Fitting an antibody to a transposase helix-turn-helix domain

The site on this putative transposase helix-turn-helix domain poses a mixed chemical problem. Aromatic side chains sit beside a loop carrying lysine, arginine and exposed backbone, so a binder must cover greasy surface while finding partners for charges and peptide groups.

Target sequence: MLHKAVQVRLYPSQQQILLAQTFGRARWWWNYALNKSIGTYKQTGKRLGQLALNALLPKLKKAEDTCWLANCYSQVLQATTLNLTTAYKNFFDKRAGFPKFKSK

Starting antibody Fv: VH: QVQLVQSGAEVKKPGASVKLSCKASGYTFTNYVIHWVRQAPGQSLEWLGWINLLYDSTQYSQKFQDRVTITRDTSARTSYMELSSLRSGDTAVYFCARQEDNDDGIYLGYWGKGTLVTVSS VL: DIQMTQSPDSLAVSLGERATINCKSSQSLFDSNDGGNDLAWYQQKPGQPPKVLIYWASTRASGVPDRFSASGSGTDFTLTISSLQAADVAVYYCHQLVSPRHTFGQGTKVEIK

Computed backbone of the complex, before any changes:
Amino acid sequence: MLHKAVQVRLYPSQQQILLAQTFGRARWWWNYALNKSIGTYKQTGKRLGQLALNALLPKLKKAEDTCWLANCYSQVLQATTLNLTTAYKNFFDKRAGFPKFKSK
Amino acid sequence: QVQLVQSGAEVKKPGASVKLSCKASGYTFTNYVIHWVRQAPGQSLEWLGWINLLYDSTQYSQKFQDRVTITRDTSARTSYMELSSLRSGDTAVYFCARQEDNDDGIYLGYWGKGTLVTVSS
Amino acid sequence: DIQMTQSPDSLAVSLGERATINCKSSQSLFDSNDGGNDLAWYQQKPGQPPKVLIYWASTRASGVPDRFSASGSGTDFTLTISSLQAADVAVYYCHQLVSPRHTFGQGTKVEIK
């Protein structure tokens, strides 16, 4: 009983773990989508839009190495897509610099 | 005001090369893709290629890929198109055009006036 | 490369009458990136560069009169001039922008009958 209570006190709360996982998954998706957008514009001359980027998510959720995305709220991933495509538009409209990859 | 100003007419002999220029003004040069399109007298439009001016990447027509090179000089805000091993069938007006890219699709919205290249012996 | 075939090659239409130009592609022009068909229509008059009329298969470009309209999806596309005017005598081209390697149709010459 006593070492169980001590073990619980040493672990972060479930809310803090969930928040950290959510931020890390949103950051991963931002970086993945940005890399895809750069590659597509370079190779095809087309800017990836919100629709095309969001359409990648069902495939990534089914793939073995990225299936953990299925555990994210889709609204969080879609908001990340919107933020990226807004940053893209701001760059091309000369309101901001090019979107940056995110780090921890 | 967006403008694409092309170089003057050229007369070349078969076997030579030609390098045409397209100078941009009135917008941020590197934020757009530039296309090169030609038209022989009385004939159809023929797409030659494009350059992504941000990344210096290109795509060429399969027909012309062995003879065409599209380049940029960012400081001069100029795109160049070079066509090598000229033949009489290359006599045409050569256009540059800026690709428009918006939420509703893409098209060629601004065109230069074109440069006549004549290939004759 | 995607082949683009226009029909007819030439068309003679009386003033005020309807002109219809068809464009057919060898592959679908639907682009999942923008959720539409990346096909544009251009008008070209002698001695001038082309001028865009329609993009995204059916969207009229700014400043283009409403007598110009377009429709189609997949591989079959149509440009319509509802009431031909003298200023509409030109050659019309379709242009696919789906593939990285672009293709124009061969053109359709529109004349007054």

All structures and binding outcomes here come from computation, and none is a laboratory measurement. Antibody residues are marked HC (heavy chain) or LC (light chain) and numbered sequentially along each chain; unmarked residues belong to the target. Each trial is compared with the parent, the best design up to that point.

1. What does HC Asn52→Trp/HC Tyr55→Leu do in CDR-H2? HC Asn52 touches Tyr41 and hydrogen-bonds to its backbone, while HC Tyr55 lies against Ile38, Tyr41 and Lys42. Result: The modelled interface deteriorates. The tryptophan reaches Lys42 and Phe98 but lacks the hydrogen bond, and the leucine keeps only Lys42. The added bulk apparently cannot repay those losses.

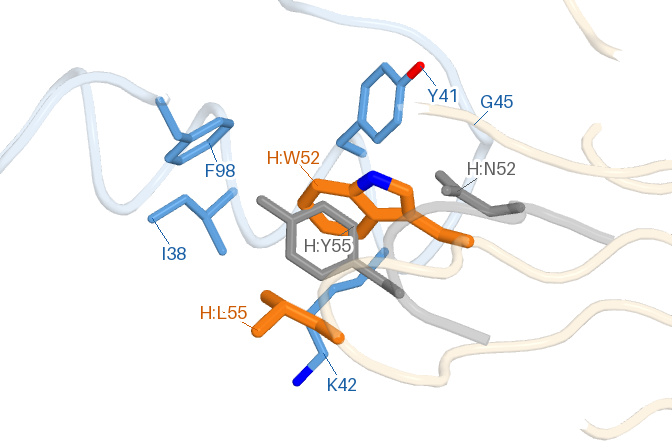
HC Asn52→Trp/HC Tyr55→Leu near Ile38, Tyr41, Lys42 and Phe98, with old side chains gray, new ones orange and target residues blue. Throughout, dashed lines are the polar contacts of just the one model drawn; the text counts only contacts that most of the models share.

2. How does CDR-H3 take HC Asp101→Tyr/HC Ile106→Tyr? The aspartate binds Arg47 through a salt bridge and a backbone hydrogen bond; the isoleucine rests on Lys46. Result: The pair is predicted to be harmless, with no real gain. HC Tyr101 still touches Arg47, and HC Tyr106 covers Lys46 and bonds to the Arg47 backbone, perhaps offsetting the lost bridge.

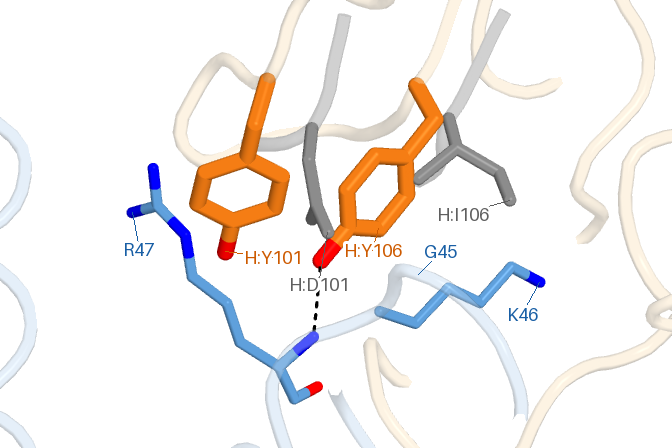
HC Asp101→Tyr/HC Ile106→Tyr beside Gly45, Lys46 and Arg47.

3. What follows from HC Val33→Ile/HC Tyr55→Phe/HC Asp101→Asn? HC Val33 in CDR-H1 touches Tyr41 and Gly45, HC Tyr55 covers Ile38, Tyr41 and Lys42, and HC Asp101 pairs with Arg47. Result: The modelled interface improves, and this becomes the parent. HC Ile33 keeps the same partners, HC Phe55 adds Phe98, and HC Asn101 leaves Arg47 for the Gly45 backbone and Phe92. Fuller coverage of the aromatic patch may explain the gain, though no single mutation can be credited.

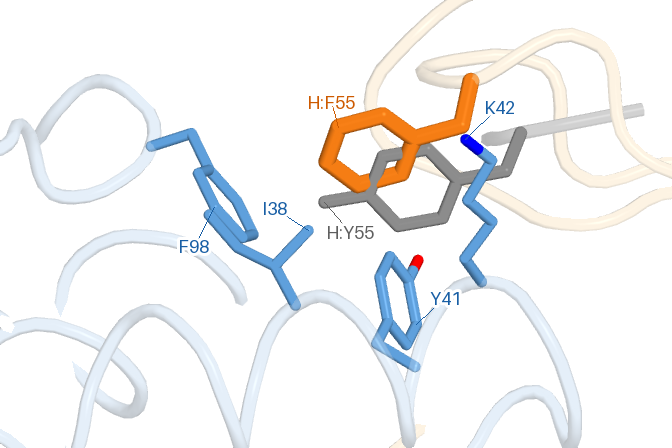
HC Tyr55→Phe among Ile38, Tyr41, Lys42 and Phe98.

4. How does HC Asn52→Phe/HC Asp103→Asn/LC Asn33→Asp fare? HC Asn52 bonds to the Tyr41 backbone, HC Asp103 in CDR-H3 pairs with Arg47 and Lys89, and LC Asn33 in CDR-L1 touches Leu48 and bonds backbone to backbone with Gly49. Result: The set is predicted to be harmful. The Tyr41 bond and the HC Asp103 salt bridges vanish, and LC Asp33 only grazes the target. Any of these losses could be responsible.

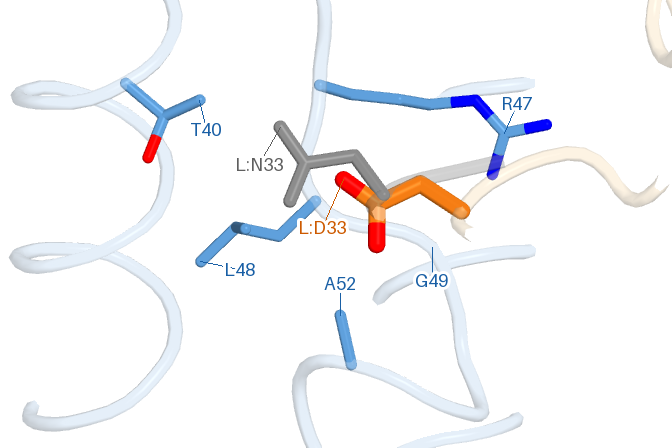
LC Asn33→Asp near Arg47, Leu48, Gly49 and Ala52.

5. What about HC Phe55→Gln/HC Asn101→Gly/LC Ser32→Arg? HC Phe55 covers Ile38, Tyr41, Lys42 and Phe98, HC Asn101 meets Gly45 and Phe92, and LC Ser32 in CDR-L1 brushes Ala52. Result: The modelled interface deteriorates. The glutamine bonds to the Ile38 and Lys42 backbone but gives up Phe98, and the glycine holds nothing steadily. The arginine lands near Lys59, which probably repels it.

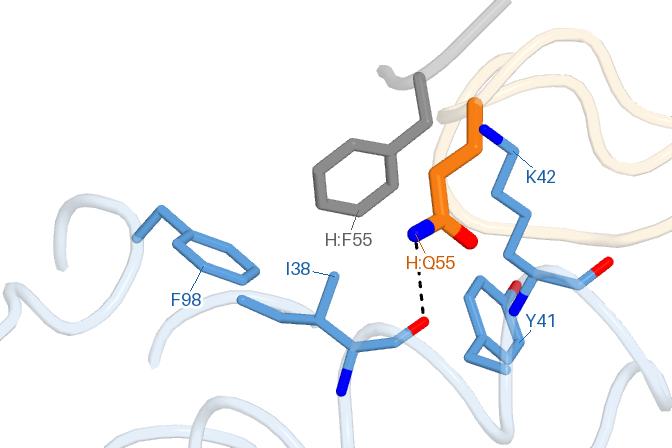
HC Phe55→Gln with Ile38, Tyr41, Lys42 and Phe98.

6. What is the effect of HC Asn31→Gly/HC Asn52→Tyr/LC Asp31→Ser? HC Asn31 in CDR-H1 rests on Phe91, HC Asn52 bonds to Tyr41, and LC Asp31 in CDR-L1 forms a salt bridge with Lys46. Result: This is predicted to be very harmful. No reliable binding arrangement emerges, so the new contacts are unknown. Altering several separate footholds at once may be too much.

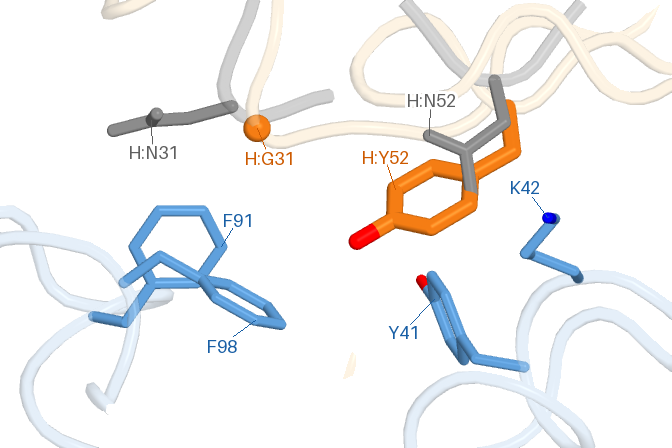
HC Asn31→Gly/HC Asn52→Tyr near Tyr41, Lys42, Phe91 and Phe98.

7. How does the site respond to HC Asn101→Thr/LC Asn33→Tyr? The heavy-chain asparagine bonds to Gly45 and touches Phe92; the light-chain one meets Leu48 and Gly49. Result: The modelled interface deteriorates. The tyrosine keeps its predecessor's contacts and adds Thr40, while the threonine keeps Phe92 but drops the Gly45 bond. That bond may matter more than the extra packing.

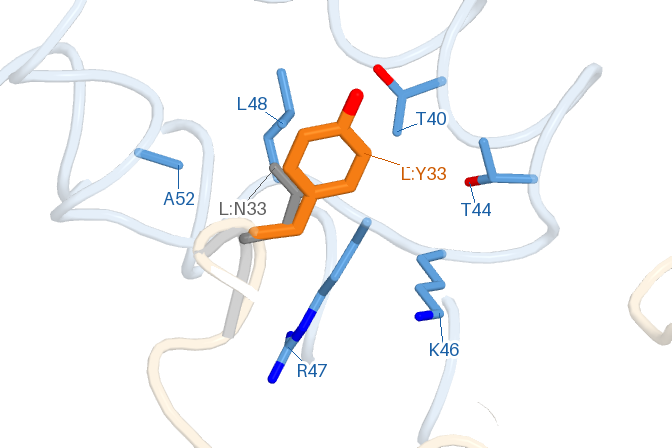
LC Asn33→Tyr near Thr40, Arg47, Leu48 and Ala52.

8. What happens with HC Asn52→Trp/HC Ser57→Asp/LC Asn33→Trp? In CDR-H2, HC Asn52 and HC Ser57 bond to the backbone of Tyr41 and Lys42 respectively, while LC Asn33 lies along Leu48 and Gly49. Result: The modelled interface deteriorates sharply, and the antibody cannot be placed with confidence. Plausibly the neighboring backbone bonds both fail, since tryptophan is bulky and aspartate cannot donate a hydrogen bond.

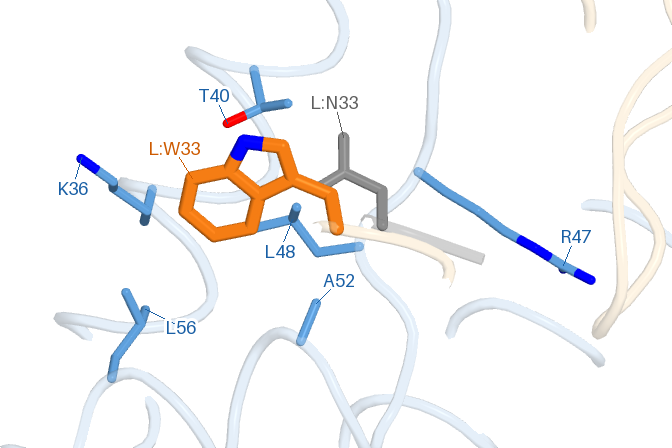
LC Asn33→Trp near Thr40, Arg47, Leu48 and Ala52.

9. Where does HC Asn52→Asp/HC Phe55→Asn/HC Asn102→Ser lead? HC Asn52 bonds to Tyr41, HC Phe55 spans the patch from Ile38 to Phe98, and HC Asn102 in CDR-H3 just skims Arg47. Result: The combination is predicted to be severely harmful, leaving no trustworthy model of the complex. Losing both an amide donor and a ring beside Tyr41 is a likely cause.

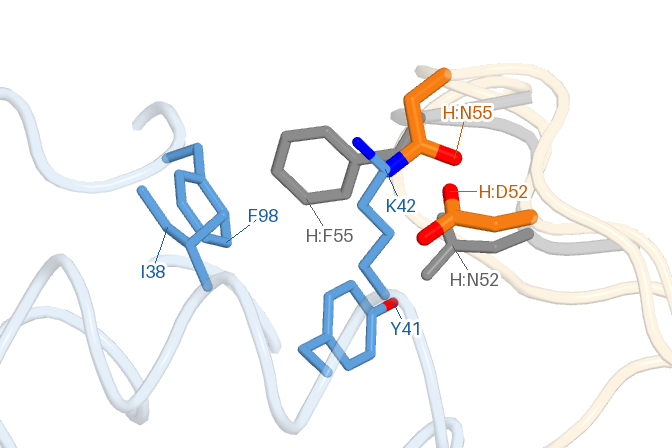
HC Asn52→Asp/HC Phe55→Asn overlaid on the parent's pose, with Ile38, Tyr41, Lys42 and Phe98.

10. What does LC Asn33→Asp/LC Asp34→Lys/LC Val98→Asp bring? LC Asn33 meets Leu48 and Gly49, LC Asp34 has no lasting contact, and the backbone of LC Val98 in CDR-L3 bonds to Lys46. Result: These mutations are predicted to be helpful and are carried forward. LC Asp33 bonds to the backbone of Gly49, Leu51 and Ala52, LC Lys34 to that of Arg47, and LC Asp98 adds a salt bridge with Lys46. LC Asp33 seems to cap the start of a helix, where backbone NH groups welcome a carboxylate. It made no such bonds in trial 4, so its surroundings probably matter.

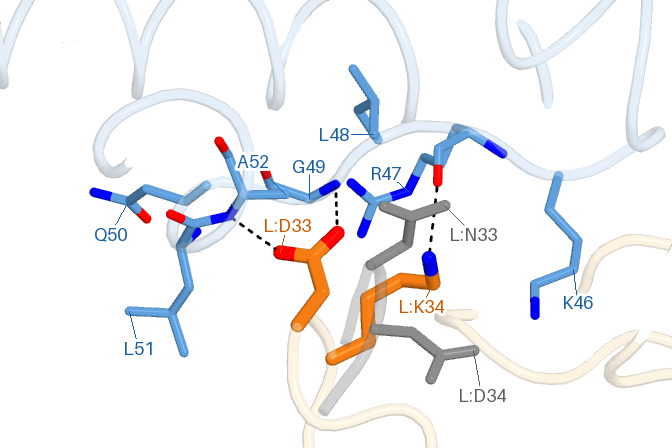
LC Asn33→Asp/LC Asp34→Lys along Arg47, Gly49, Leu51 and Ala52.

11. How does HC Phe55→Ile/LC Lys34→Asp play out? The phenylalanine covers Ile38, Tyr41, Lys42 and Phe98, and the lysine lies against Arg47, bonding to its backbone. Result: The modelled interface deteriorates greatly, with no dependable placement. An earlier parent tolerated LC Asp34, which casts suspicion on the branched isoleucine, but the aspartate now also adjoins the like-charged LC Asp33.

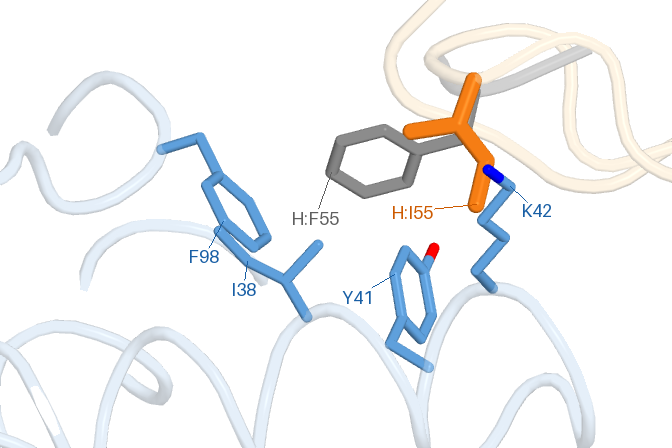
HC Phe55→Ile overlaid on the parent's pose, with Ile38, Tyr41, Lys42 and Phe98.

12. What comes of HC Asn52→Lys/LC Leu97→Glu/LC Asp98→Glu? HC Asn52 bonds to Tyr41; in CDR-L3, LC Leu97 hardly reaches Lys46, while LC Asp98 holds it by backbone and charge. Result: The trio is predicted to be strongly harmful, and the binding geometry becomes uncertain. The longer side chains may not fit, and HC Lys52 would bring positive charge toward Lys42.

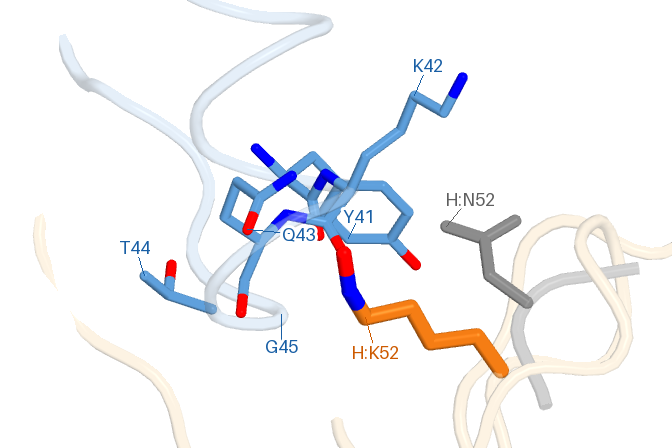
HC Asn52→Lys beside Tyr41, Lys42, Gln43, Thr44 and Gly45.

13. What changes with HC Leu54→Arg/LC Leu97→Ser? HC Leu54 in CDR-H2 rests on Phe98, and LC Leu97 makes only glancing contact with Lys46. Result: The modelled interface improves, giving a new parent. The arginine stays on Phe98 and the serine's backbone bonds to Lys46. HC Asn101 regains a Gly45 bond lost in trial 10 and HC Asp103 bonds to Asp93, though LC Asp31 releases Lys46. Arginine can stack on aromatic rings and a small serine may let its loop settle, but their shares cannot be separated.

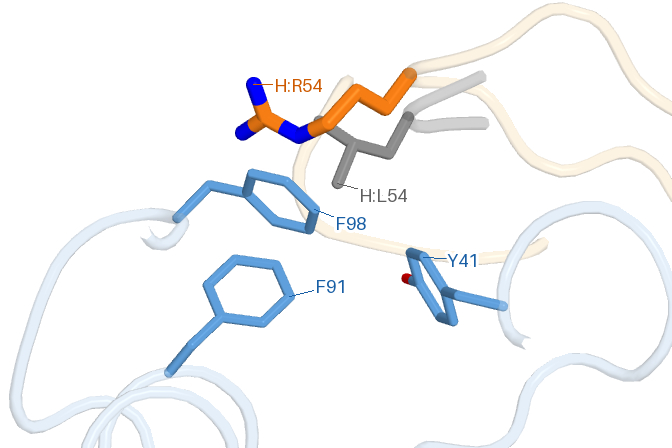
HC Leu54→Arg near Tyr41, Phe91 and Phe98.

14. What difference does HC Tyr32→Trp/LC Lys34→Ser make? HC Tyr32 in CDR-H1 lies against Lys94, and LC Lys34 holds the Arg47 backbone. Result: The pair is predicted to be harmful. The tryptophan finds no partner beyond Lys94, and the serine loses steady contact, probably being too short to reach Arg47. HC Asp103 also lets go of Asp93.

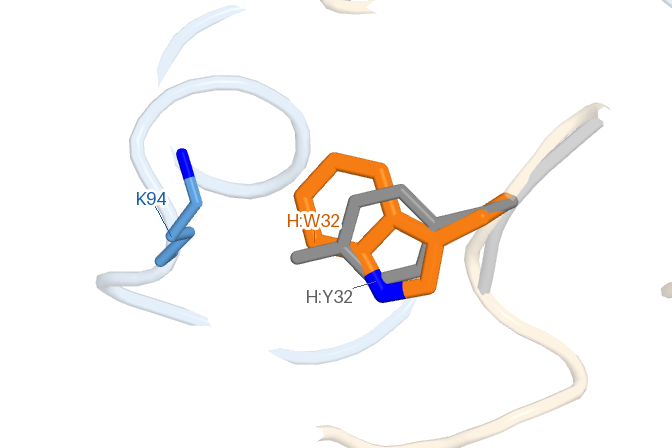
HC Tyr32→Trp beside Lys94.

15. How is HC Phe55→Met/HC Gln99→Leu/HC Asp104→Glu received? HC Phe55 covers the aromatic patch; in CDR-H3, HC Gln99 bonds to the Gly45 backbone and HC Asp104 pairs with Arg47. Result: The modelled interface deteriorates markedly. Methionine keeps all the ring's partners, whereas the leucine and glutamate make no stable contact. The lost polar links are the likelier cause, even though HC Asp103 picks up Arg47.

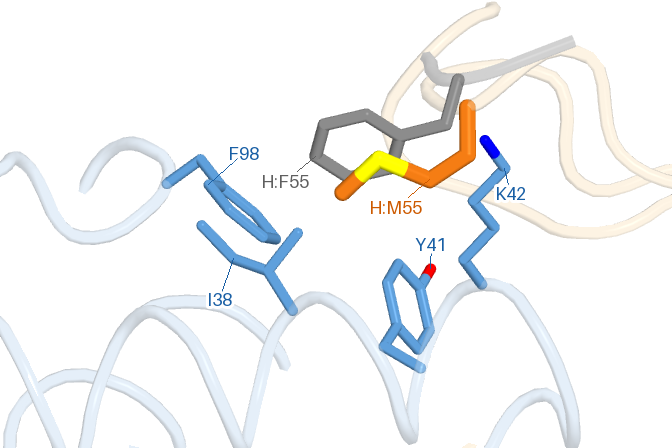
HC Phe55→Met among Ile38, Tyr41, Lys42 and Phe98.

16. What does LC Asp33→Met/LC Asp38→Asn do in CDR-L1? LC Asp33 bonds to the backbone of Gly49, Leu51 and Ala52, and LC Asp38 forms a salt bridge with Lys46. Result: Together they are predicted to be harmful. Methionine touches Leu51 and Ala52 without hydrogen bonds, and asparagine scarcely meets Lys46. Packing and a neutral amide seem poor substitutes for these carboxylates.

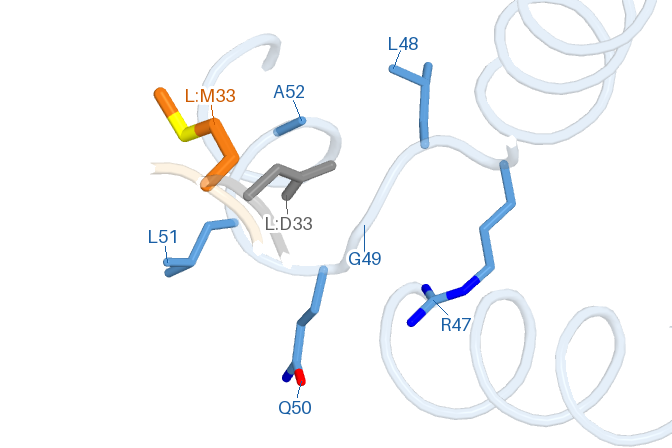
LC Asp33→Met near Gly49, Gln50, Leu51 and Ala52.

17. How does HC Asn52→Tyr/HC Asp103→Leu/LC Asp33→Ser turn out? HC Asn52 bonds to Tyr41, HC Asp103 bonds through its backbone to the like-charged Asp93, and LC Asp33 sits at the helix start. Result: The modelled interface deteriorates steeply. The tyrosine touches Tyr41 and Lys42 without the backbone bond, the leucine disengages, and the serine only brushes the helix. HC Phe55 also loses Tyr41 and Phe98, perhaps crowded by the new ring.

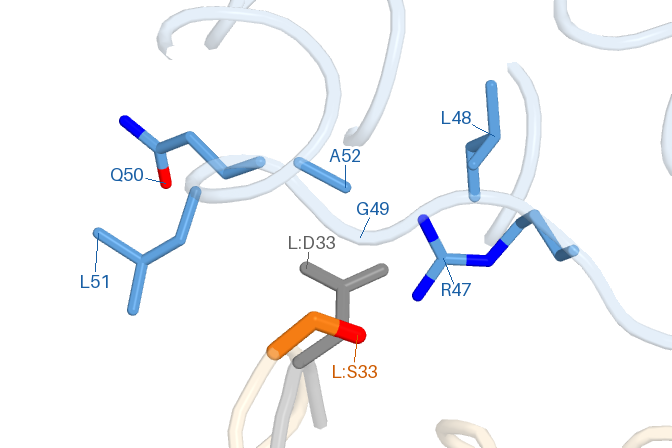
LC Asp33→Ser near Gly49, Gln50, Leu51 and Ala52.

The best design overall comes from trial 13 and retains the mutations of trials 3 and 10. Its interface is modelled with confidence and predicted to be far better than the starting one.

Final sequence: VH: QVQLVQSGAEVKKPGASVKLSCKASGYTFTNYIIHWVRQAPGQSLEWLGWINLRFDSTQYSQKFQDRVTITRDTSARTSYMELSSLRSGDTAVYFCARQENNDDGIYLGYWGKGTLVTVSS VL: DIQMTQSPDSLAVSLGERATINCKSSQSLFDSDKGGNDLAWYQQKPGQPPKVLIYWASTRASGVPDRFSASGSGTDFTLTISSLQAADVAVYYCHQSDSPRHTFGQGTKVEIK

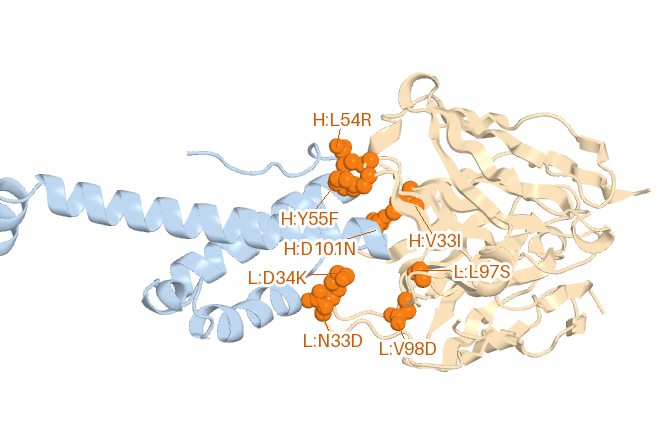
The final complex, target pale blue and antibody pale orange, with side chains that differ from the start shown as orange spheres.

What does this target want from a binder? Over Ile38, Tyr41, Lys42 and Phe98, the predictions favor a flat nonpolar ring at HC 55, in a design with arginine at HC 54 and isoleucine at HC 33. The backbone from Tyr41 to Gly45 calls for polar donors: HC Asn52, HC Ser57, HC Gln99 and HC Asn101.

Around the basic loop, the predictions favor well-placed aspartates: LC 38 and LC 98 for Lys46, HC 104 for Arg47, and LC 33 at the following helix. A long donor at LC 34 reaches the Arg47 backbone, while LC Ser97 bonds to Lys46 through its own backbone.

The predictions argue against replacing HC Asn52, since every variant that does so fares worse, and against swapping backbone hydrogen bonds for bulk or putting positive charge near Lys59. Because mutations always come in groups, each preference for a single position remains an inference.